Biochemist: An arginine sits on a loop of our target, the type 1 fimbrial protein from Serratia, at a site rich in prolines and leucines.

The target sequence is: MKHHPLVCVLGMLTVLSTTSALAEKDNLRFRGALVAEPCVIAPGDEEVQLAFGVIVDKYLYQNVRTVGMPFELRLAQCDLSLAKSISVTFTTSEESRELPGLLVPVGNAKGIAIGLETASGQTIKLDKASELYPLTQGSNVIHLKAYVQVEPLALANRSVVLGAFTAVSTFRLTYE

The starting 68-residue minibinder is: SEEEVREKVREKEEELEEKYGPNSPAMLAILEWYRNRFADIGESDESSEEKEEKYETMLEILEELLKQ

Here is the predicted structure of the unmutated complex.
């Protein structure tokens, strides 16, 4: 099994309930057996939430997408004796029908999708593993960017619906 | 069948190019979407049934793009 889901916070013991309260769509863990992991994600870093602020629809109609907004995945206590590199896979419950590999934003905006890219601008599609990132002993930071792109129908019809939005994605790390 | 739906998608290319030809960078993005999407479906390792569903979705989007 390649998933580390889990995740029940209170214990593997048949203690009722709290596992069902800790939704399966977030990166959450609970363990009954310990497995050595190459890196640790510090508390608070297991979920990355992006807030893009205000984007003007006319900018999207002229440019199709925004410039990438940087974000980071922080890994602590990486042990090179256990792994030398890492890849990341991003997932979501809602992927754009018109732009497969991009996610649907959370909020009021319509006609747009959220894309992910490497620091150099290479696209990372949802559900596909990224390129391998070499690890160093101890702390590591993976630099990524997110962007907003107008969907083809909204572009053609100039029918983007404006509103506040955020991007929510779950990520999974695979070590080598 | 996958082949029938794929051919219907391909037949829409000329209409799309005529409507969204190089009039602006934004209009070119619609044509690039078509070319990339068509190639991606054809090159995938998915089953014929999965590809057919994706071509049908692409055809629906194309029909909406061409109504105007």
């Amino acid at each position: 099994m390649k998933h580390h889901p889990l995740v029940c916070v209170l214990g593997m013991l048949t203690v009722l309930s709290t596992t069902s309260a800790l939704a399966e769509k977030d990166n959450l863990r609970f363990r009954g057996a310990l497995v050595a992991e190459p890196c640790v994600i510090a508390p608070g870093d297991e979920e990355v939430q992006l807030a893009f602020g205000v984007i003007v629809d006319k900018y999207l109609y002229q440019n199709v997408r925004t410039v990438g907004m940087p974000f980071e995945l922080r890994l602590a206590q990486c042990d090179l004796s256990l792994a030398k590199s890492i890849s990341v896979t991003f997932t979501t419950s809602e992927e754009s029908r018109e732009l497969p590999g991009l996610l649907v934003p959370v909020g009021n905006a319509k006609g747009i999708a959220i894309g992910l890219e490497t620091a150099s601008g290479q696209t990372i599609k949802l559900d596909k593993a990224s390129e391998l990132y070499p690890l160093t002993q101890g702390s590591n930071v993976i630099h990524l960017k997110a962007y907003v792109q107008v969907e083809p129908l909204a572009l053609a019809n100039r029918s983007v619906v404006l509103g506040a939005f955020t991007a929510v994605s779950t990520f999974r790390l695979t070590y080598e | 069948s996958e082949e029938e739906v794929r051919e219907k998608v391909r037949e829409k290319e000329e209409e799309l190019e005529e409507k969204y030809g190089p009039n602006s960078p934004a209009m070119l993005a619609i044509l690039e979407w078509y070319r990339n999407r068509f190639a991606d479906i054809g090159e995938s390792d998915e089953s014929s049934e999965e590809k057919e569903e994706k071509y049908e979705t692409m055809l629906e989007i194309l029909e909406e793009l061409l109504k105007q």

How do they meet?

Structural biologist: Mainly through the binder's second and third helices, which face that loop and a short target helix. Every structure and binding effect here is computed, not measured. Each round is compared with the baseline, the best design so far.

Biochemist: After Glu60Asp, how well does the binder bind?

Structural biologist: Probably far less well. Glu60, on helix 3, forms a salt bridge with that arginine, target Arg97. Aspartate keeps the charge but may be too short to reach, though the variant has no reliable pose to confirm this.

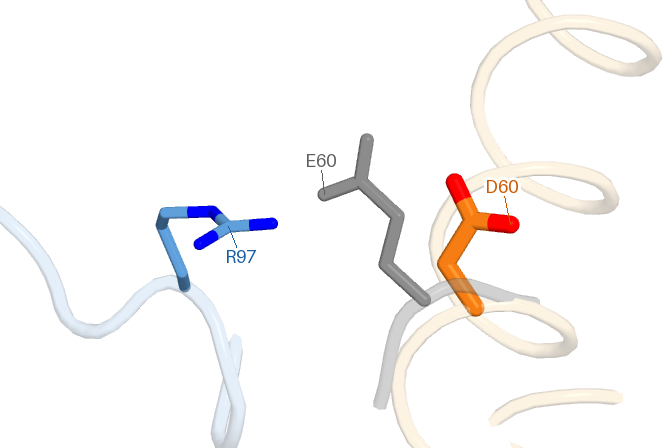
Glu60Asp near target Arg97, with the old side chain gray, the new one orange and the target blue. Each close-up shows one of several predicted models, with close polar atoms joined by dashes; the text counts only contacts that most of the models share.

Biochemist: Does Asp40Ser outperform the baseline?

Structural biologist: No, it is predicted to underperform badly. Asp40, on helix 2, pairs with target Lys125. The variant cannot be placed confidently, perhaps because neutral serine gives up that attraction.

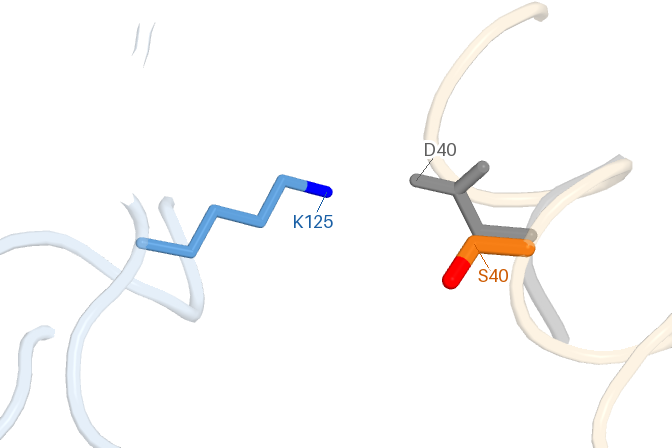
Asp40Ser overlaid on the earlier pose, beside target Lys125.

Biochemist: Is binding worse or better with Ala26Leu and Leu65Gln?

Structural biologist: Far worse, by prediction. Binder Ala26 grazes target Tyr61 and Leu155, while binder Leu65 rests on target Leu153. Extra bulk might crowd the first spot, and a polar amide might suit the second poorly, but no dependable pose emerges and neither mutation is isolated.

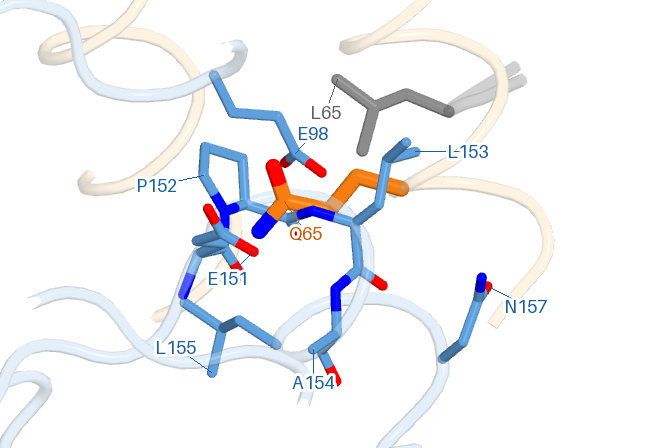
Leu65Gln overlaid on the earlier pose, near target Pro152, Leu153 and Leu155.

Biochemist: Is Leu65Phe an upgrade?

Structural biologist: No, a predicted downgrade, with uncertain placement. Phenylalanine is also hydrophobic, so the fit against target Leu153 may depend on leucine's size and shape.

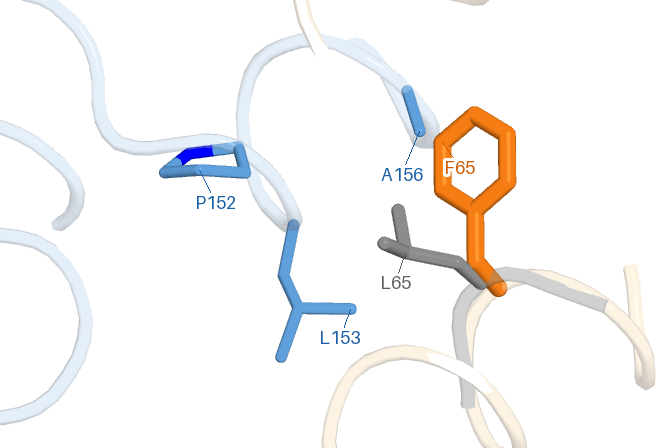
Leu65Phe overlaid on the earlier pose, near target Pro152, Leu153 and Ala156.

Biochemist: Is binding preserved, improved or reduced following Ala29Lys?

Structural biologist: Greatly improved in the prediction, so this becomes the baseline. On helix 2, alanine only brushes target Val64 and Leu155, whereas lysine lies against Val64, probably using its long hydrocarbon stem. Binder Ile30 also gains target Val64, and binder Trp33 settles onto target Leu99 and Pro100. In exchange, Trp33 loses its hydrogen bond to the backbone of target Glu98, and binder Tyr20 and Ile30 leave target Ala156.

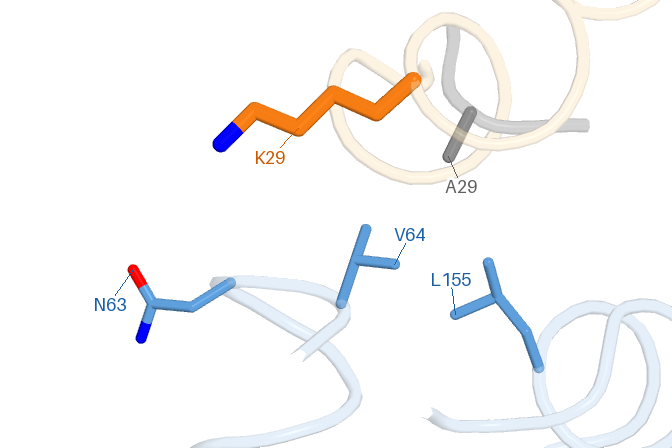
Ala29Lys with target Asn63, Val64 and Leu155.

Biochemist: How well does it bind after Ile61Leu and Gln68Val?

Structural biologist: Probably much less well. The binder's terminal Gln68 touches target Leu153 and Ala156 and hydrogen-bonds to Asn157. Valine touches Ala156 and Asn157, but its side chain cannot make that bond. Binder Leu61 keeps isoleucine's contact with target Glu98 and adds Arg97, whose salt bridge moves from binder Glu60 to Glu64. Either change could be responsible.

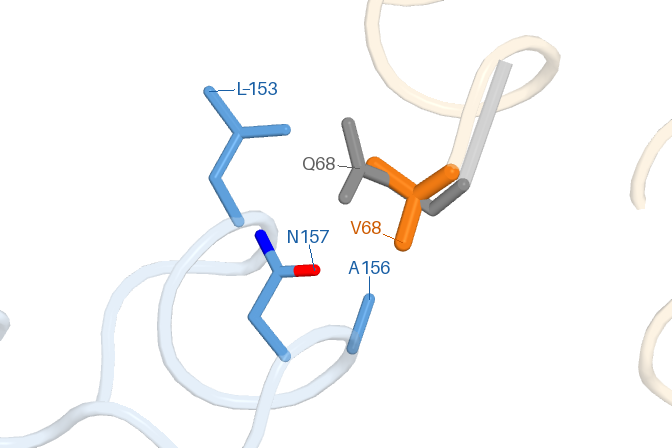
Gln68Val with target Leu153, Ala156 and Asn157.

Biochemist: Does Asp40Glu outperform the baseline?

Structural biologist: No, they are predicted to perform alike, so aspartate stays. In this baseline Asp40 hardly reaches target Lys125, and the longer glutamate does no better.

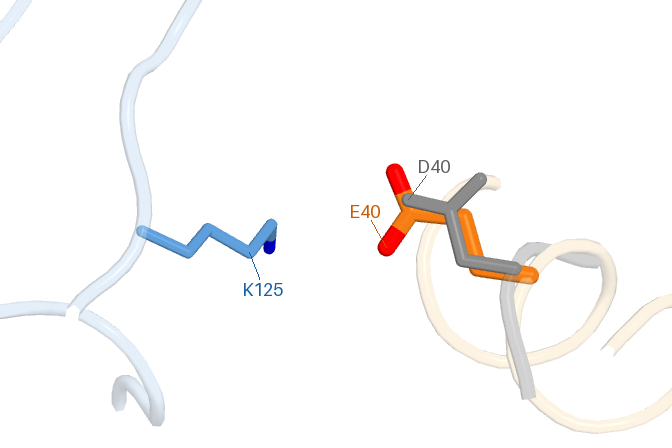
Asp40Glu with target Lys125.

Biochemist: Is binding worse or better with Met27Leu and Met58Ile?

Structural biologist: The prediction is much worse. Met27, on helix 2, lies across target Leu155 and Ala156, while leucine merely skims Leu155. Binder position 58 has no lasting target contact with either side chain. Losing methionine's reach is a plausible cause, although isoleucine could also disturb helix 3.

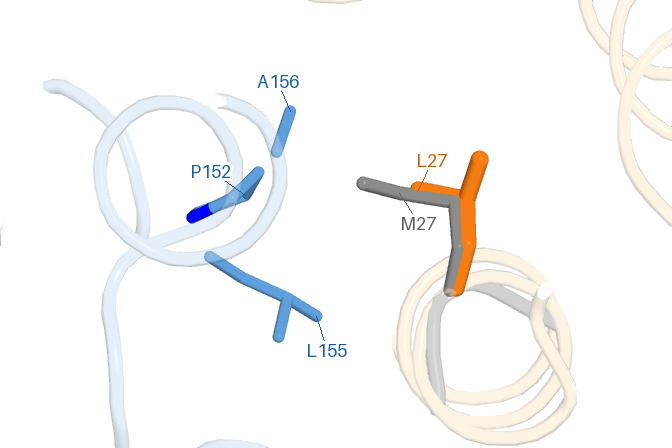
Met27Leu with target Pro152, Leu155 and Ala156.

Biochemist: Is Trp33Tyr an upgrade?

Structural biologist: No, it is modelled as a downgrade. Tyrosine keeps the contacts with target Leu99 and Pro100 and adds a hydrogen bond to the Pro100 backbone. Elsewhere, binder Gln68 gains packing against target Asn157, while binder Met27 loses target Ala156. Tryptophan's broader ring may be worth more than the added bond.

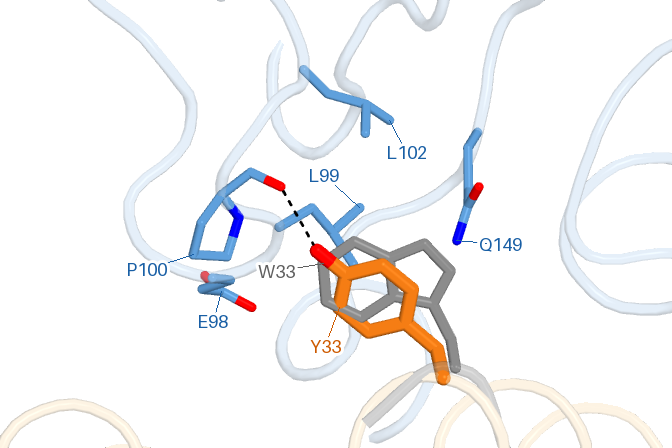
Trp33Tyr with target Leu99, Pro100 and Leu102.

Biochemist: Following Asp40Tyr and Thr57Trp, is binding preserved, improved or reduced?

Structural biologist: Sharply reduced, as computed. Binder Asp40 and Thr57 lightly touch target Lys125 and Arg97, respectively. Large rings may fit poorly beside those charged residues, but without a trustworthy pose that is conjecture.

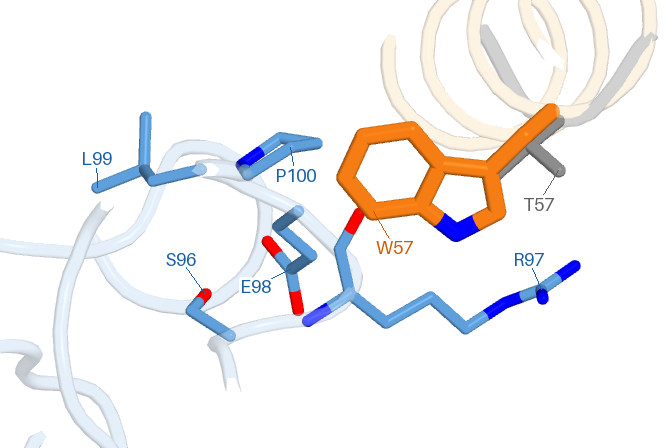
Thr57Trp overlaid on the earlier pose, near target Arg97, Glu98 and Pro100.

Biochemist: After Arg37Tyr and Asp40Glu, how well does it bind?

Structural biologist: Probably better, and both join Lys29 in the baseline. Tyr37, on helix 2, rests on target Pro100 as arginine does. Binder Glu40 now forms a salt bridge with target Lys125, and binder Gln68 adds packing against target Asn157. Since Asp40Glu alone changes little, tyrosine seems to matter, by itself or in partnership. Its ring may suit proline, and removing a positive charge may free glutamate to engage the lysine.

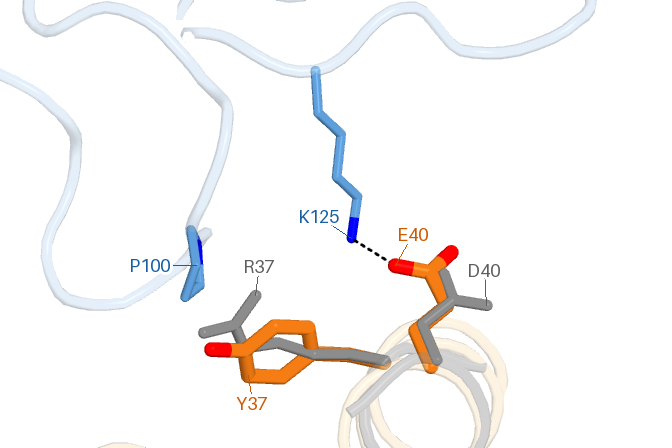
Arg37Tyr and Asp40Glu with target Pro100 and Lys125.

Biochemist: Does Tyr34His outperform this baseline?

Structural biologist: No, it is expected to fall far short. Tyr34, on helix 2, sits against target Glu98 and Pro152 and hydrogen-bonds to the Glu98 backbone. Histidine keeps only Pro152, presumably being too short to span both.

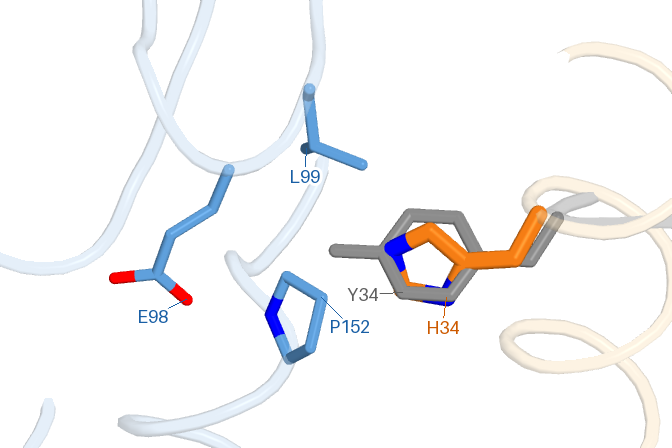
Tyr34His with target Glu98, Leu99 and Pro152.

Biochemist: Is binding worse or better with Tyr34Phe and Glu40Asn?

Structural biologist: Far worse in the model. Phenylalanine, lacking the hydroxyl, keeps target Pro152 but loses Glu98. Neutral asparagine trades the salt bridge with target Lys125 for a faint touch. Binder Met58 gains target Pro100, apparently without compensating. The pattern echoes Tyr34His, but both mutations may contribute.

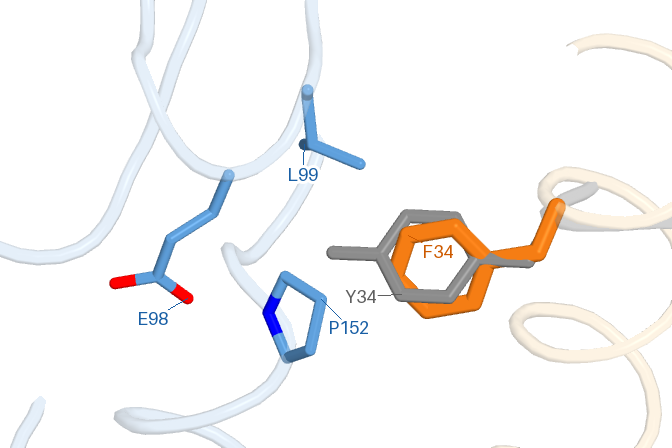
Tyr34Phe with target Glu98, Leu99 and Pro152.

Biochemist: Is Trp33Tyr with Ile61Leu an upgrade?

Structural biologist: No, a computed downgrade. Binder Tyr33 retains target Leu99 and Pro100, adding Leu102 and a hydrogen bond to the Pro100 backbone. Binder Leu61 touches target Arg97 as well as Glu98, and binder Gln68 gains target Leu153. These gains don't explain the result, though it agrees with the round testing Trp33Tyr alone.

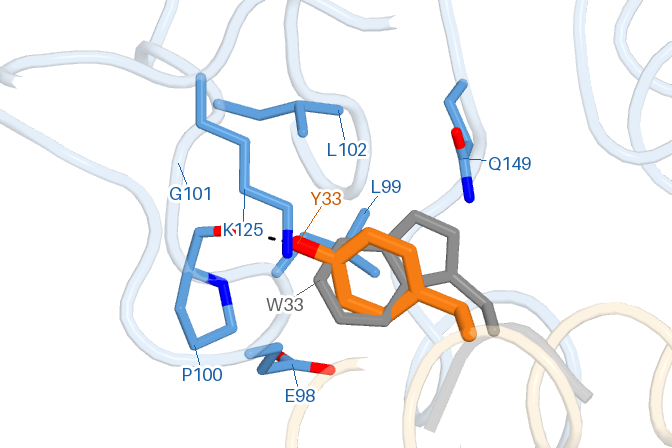
Trp33Tyr with target Leu99, Pro100, Leu102 and Lys125.

Biochemist: Is binding preserved, improved or reduced following Tyr37Thr?

Structural biologist: Predicted binding is reduced. Threonine leaves target Pro100 and hydrogen-bonds to target Lys125, while binder Trp33 picks up target Leu102 and Lys125. Covering the proline, as tyrosine and arginine both do, seems more valuable.

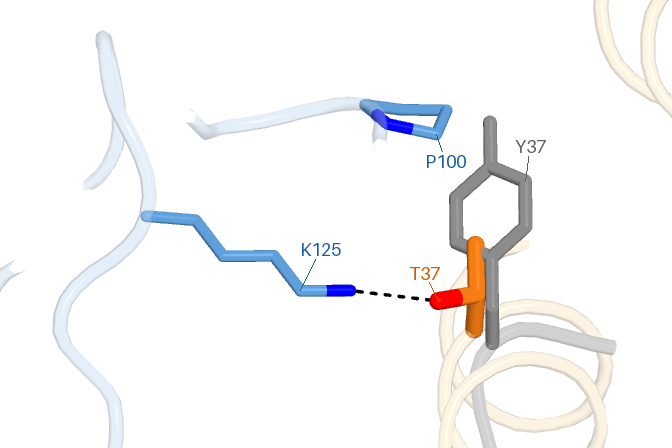
Tyr37Thr with target Pro100 and Lys125.

Biochemist: Which design comes out best overall?

Structural biologist: The one carrying Ala29Lys, Arg37Tyr and Asp40Glu, which is predicted to bind far better than the start, with a confidently modelled interface.

Its sequence is: SEEEVREKVREKEEELEEKYGPNSPAMLKILEWYRNYFAEIGESDESSEEKEEKYETMLEILEELLKQ

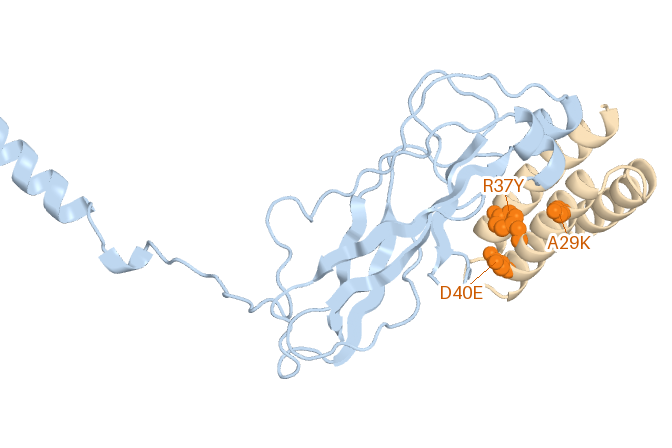
The final complex, with the target pale blue, the binder pale orange and the mutated side chains as orange spheres.

Biochemist: What does this target want from a binder?

Structural biologist: On binder helix 2, the predictions favor long or aromatic side chains over the target's nonpolar surface: Lys29 and Ile30 on its Val64, Met27 on its Leu155 and Ala156, and Trp33 and Tyr37 around its Pro100. They favor binder Tyr34, with a hydroxyl for the backbone of target Glu98, and leucine at binder position 65 against target Pro152 and Leu153. Polar pairs complete the fit, with binder Glu40, Glu60 and Gln68 meeting target Lys125, Arg97 and Asn157, respectively.

They disfavor smaller side chains at binder positions 33, 34, 37 and 60, serine at 40 and phenylalanine at 65. The cautions against changing 26, 27, 57, 58, 61 and 68 are less certain, since they come from paired mutations. Here, the predictions favor keeping a well-placed large ring over trading it for an extra hydrogen bond.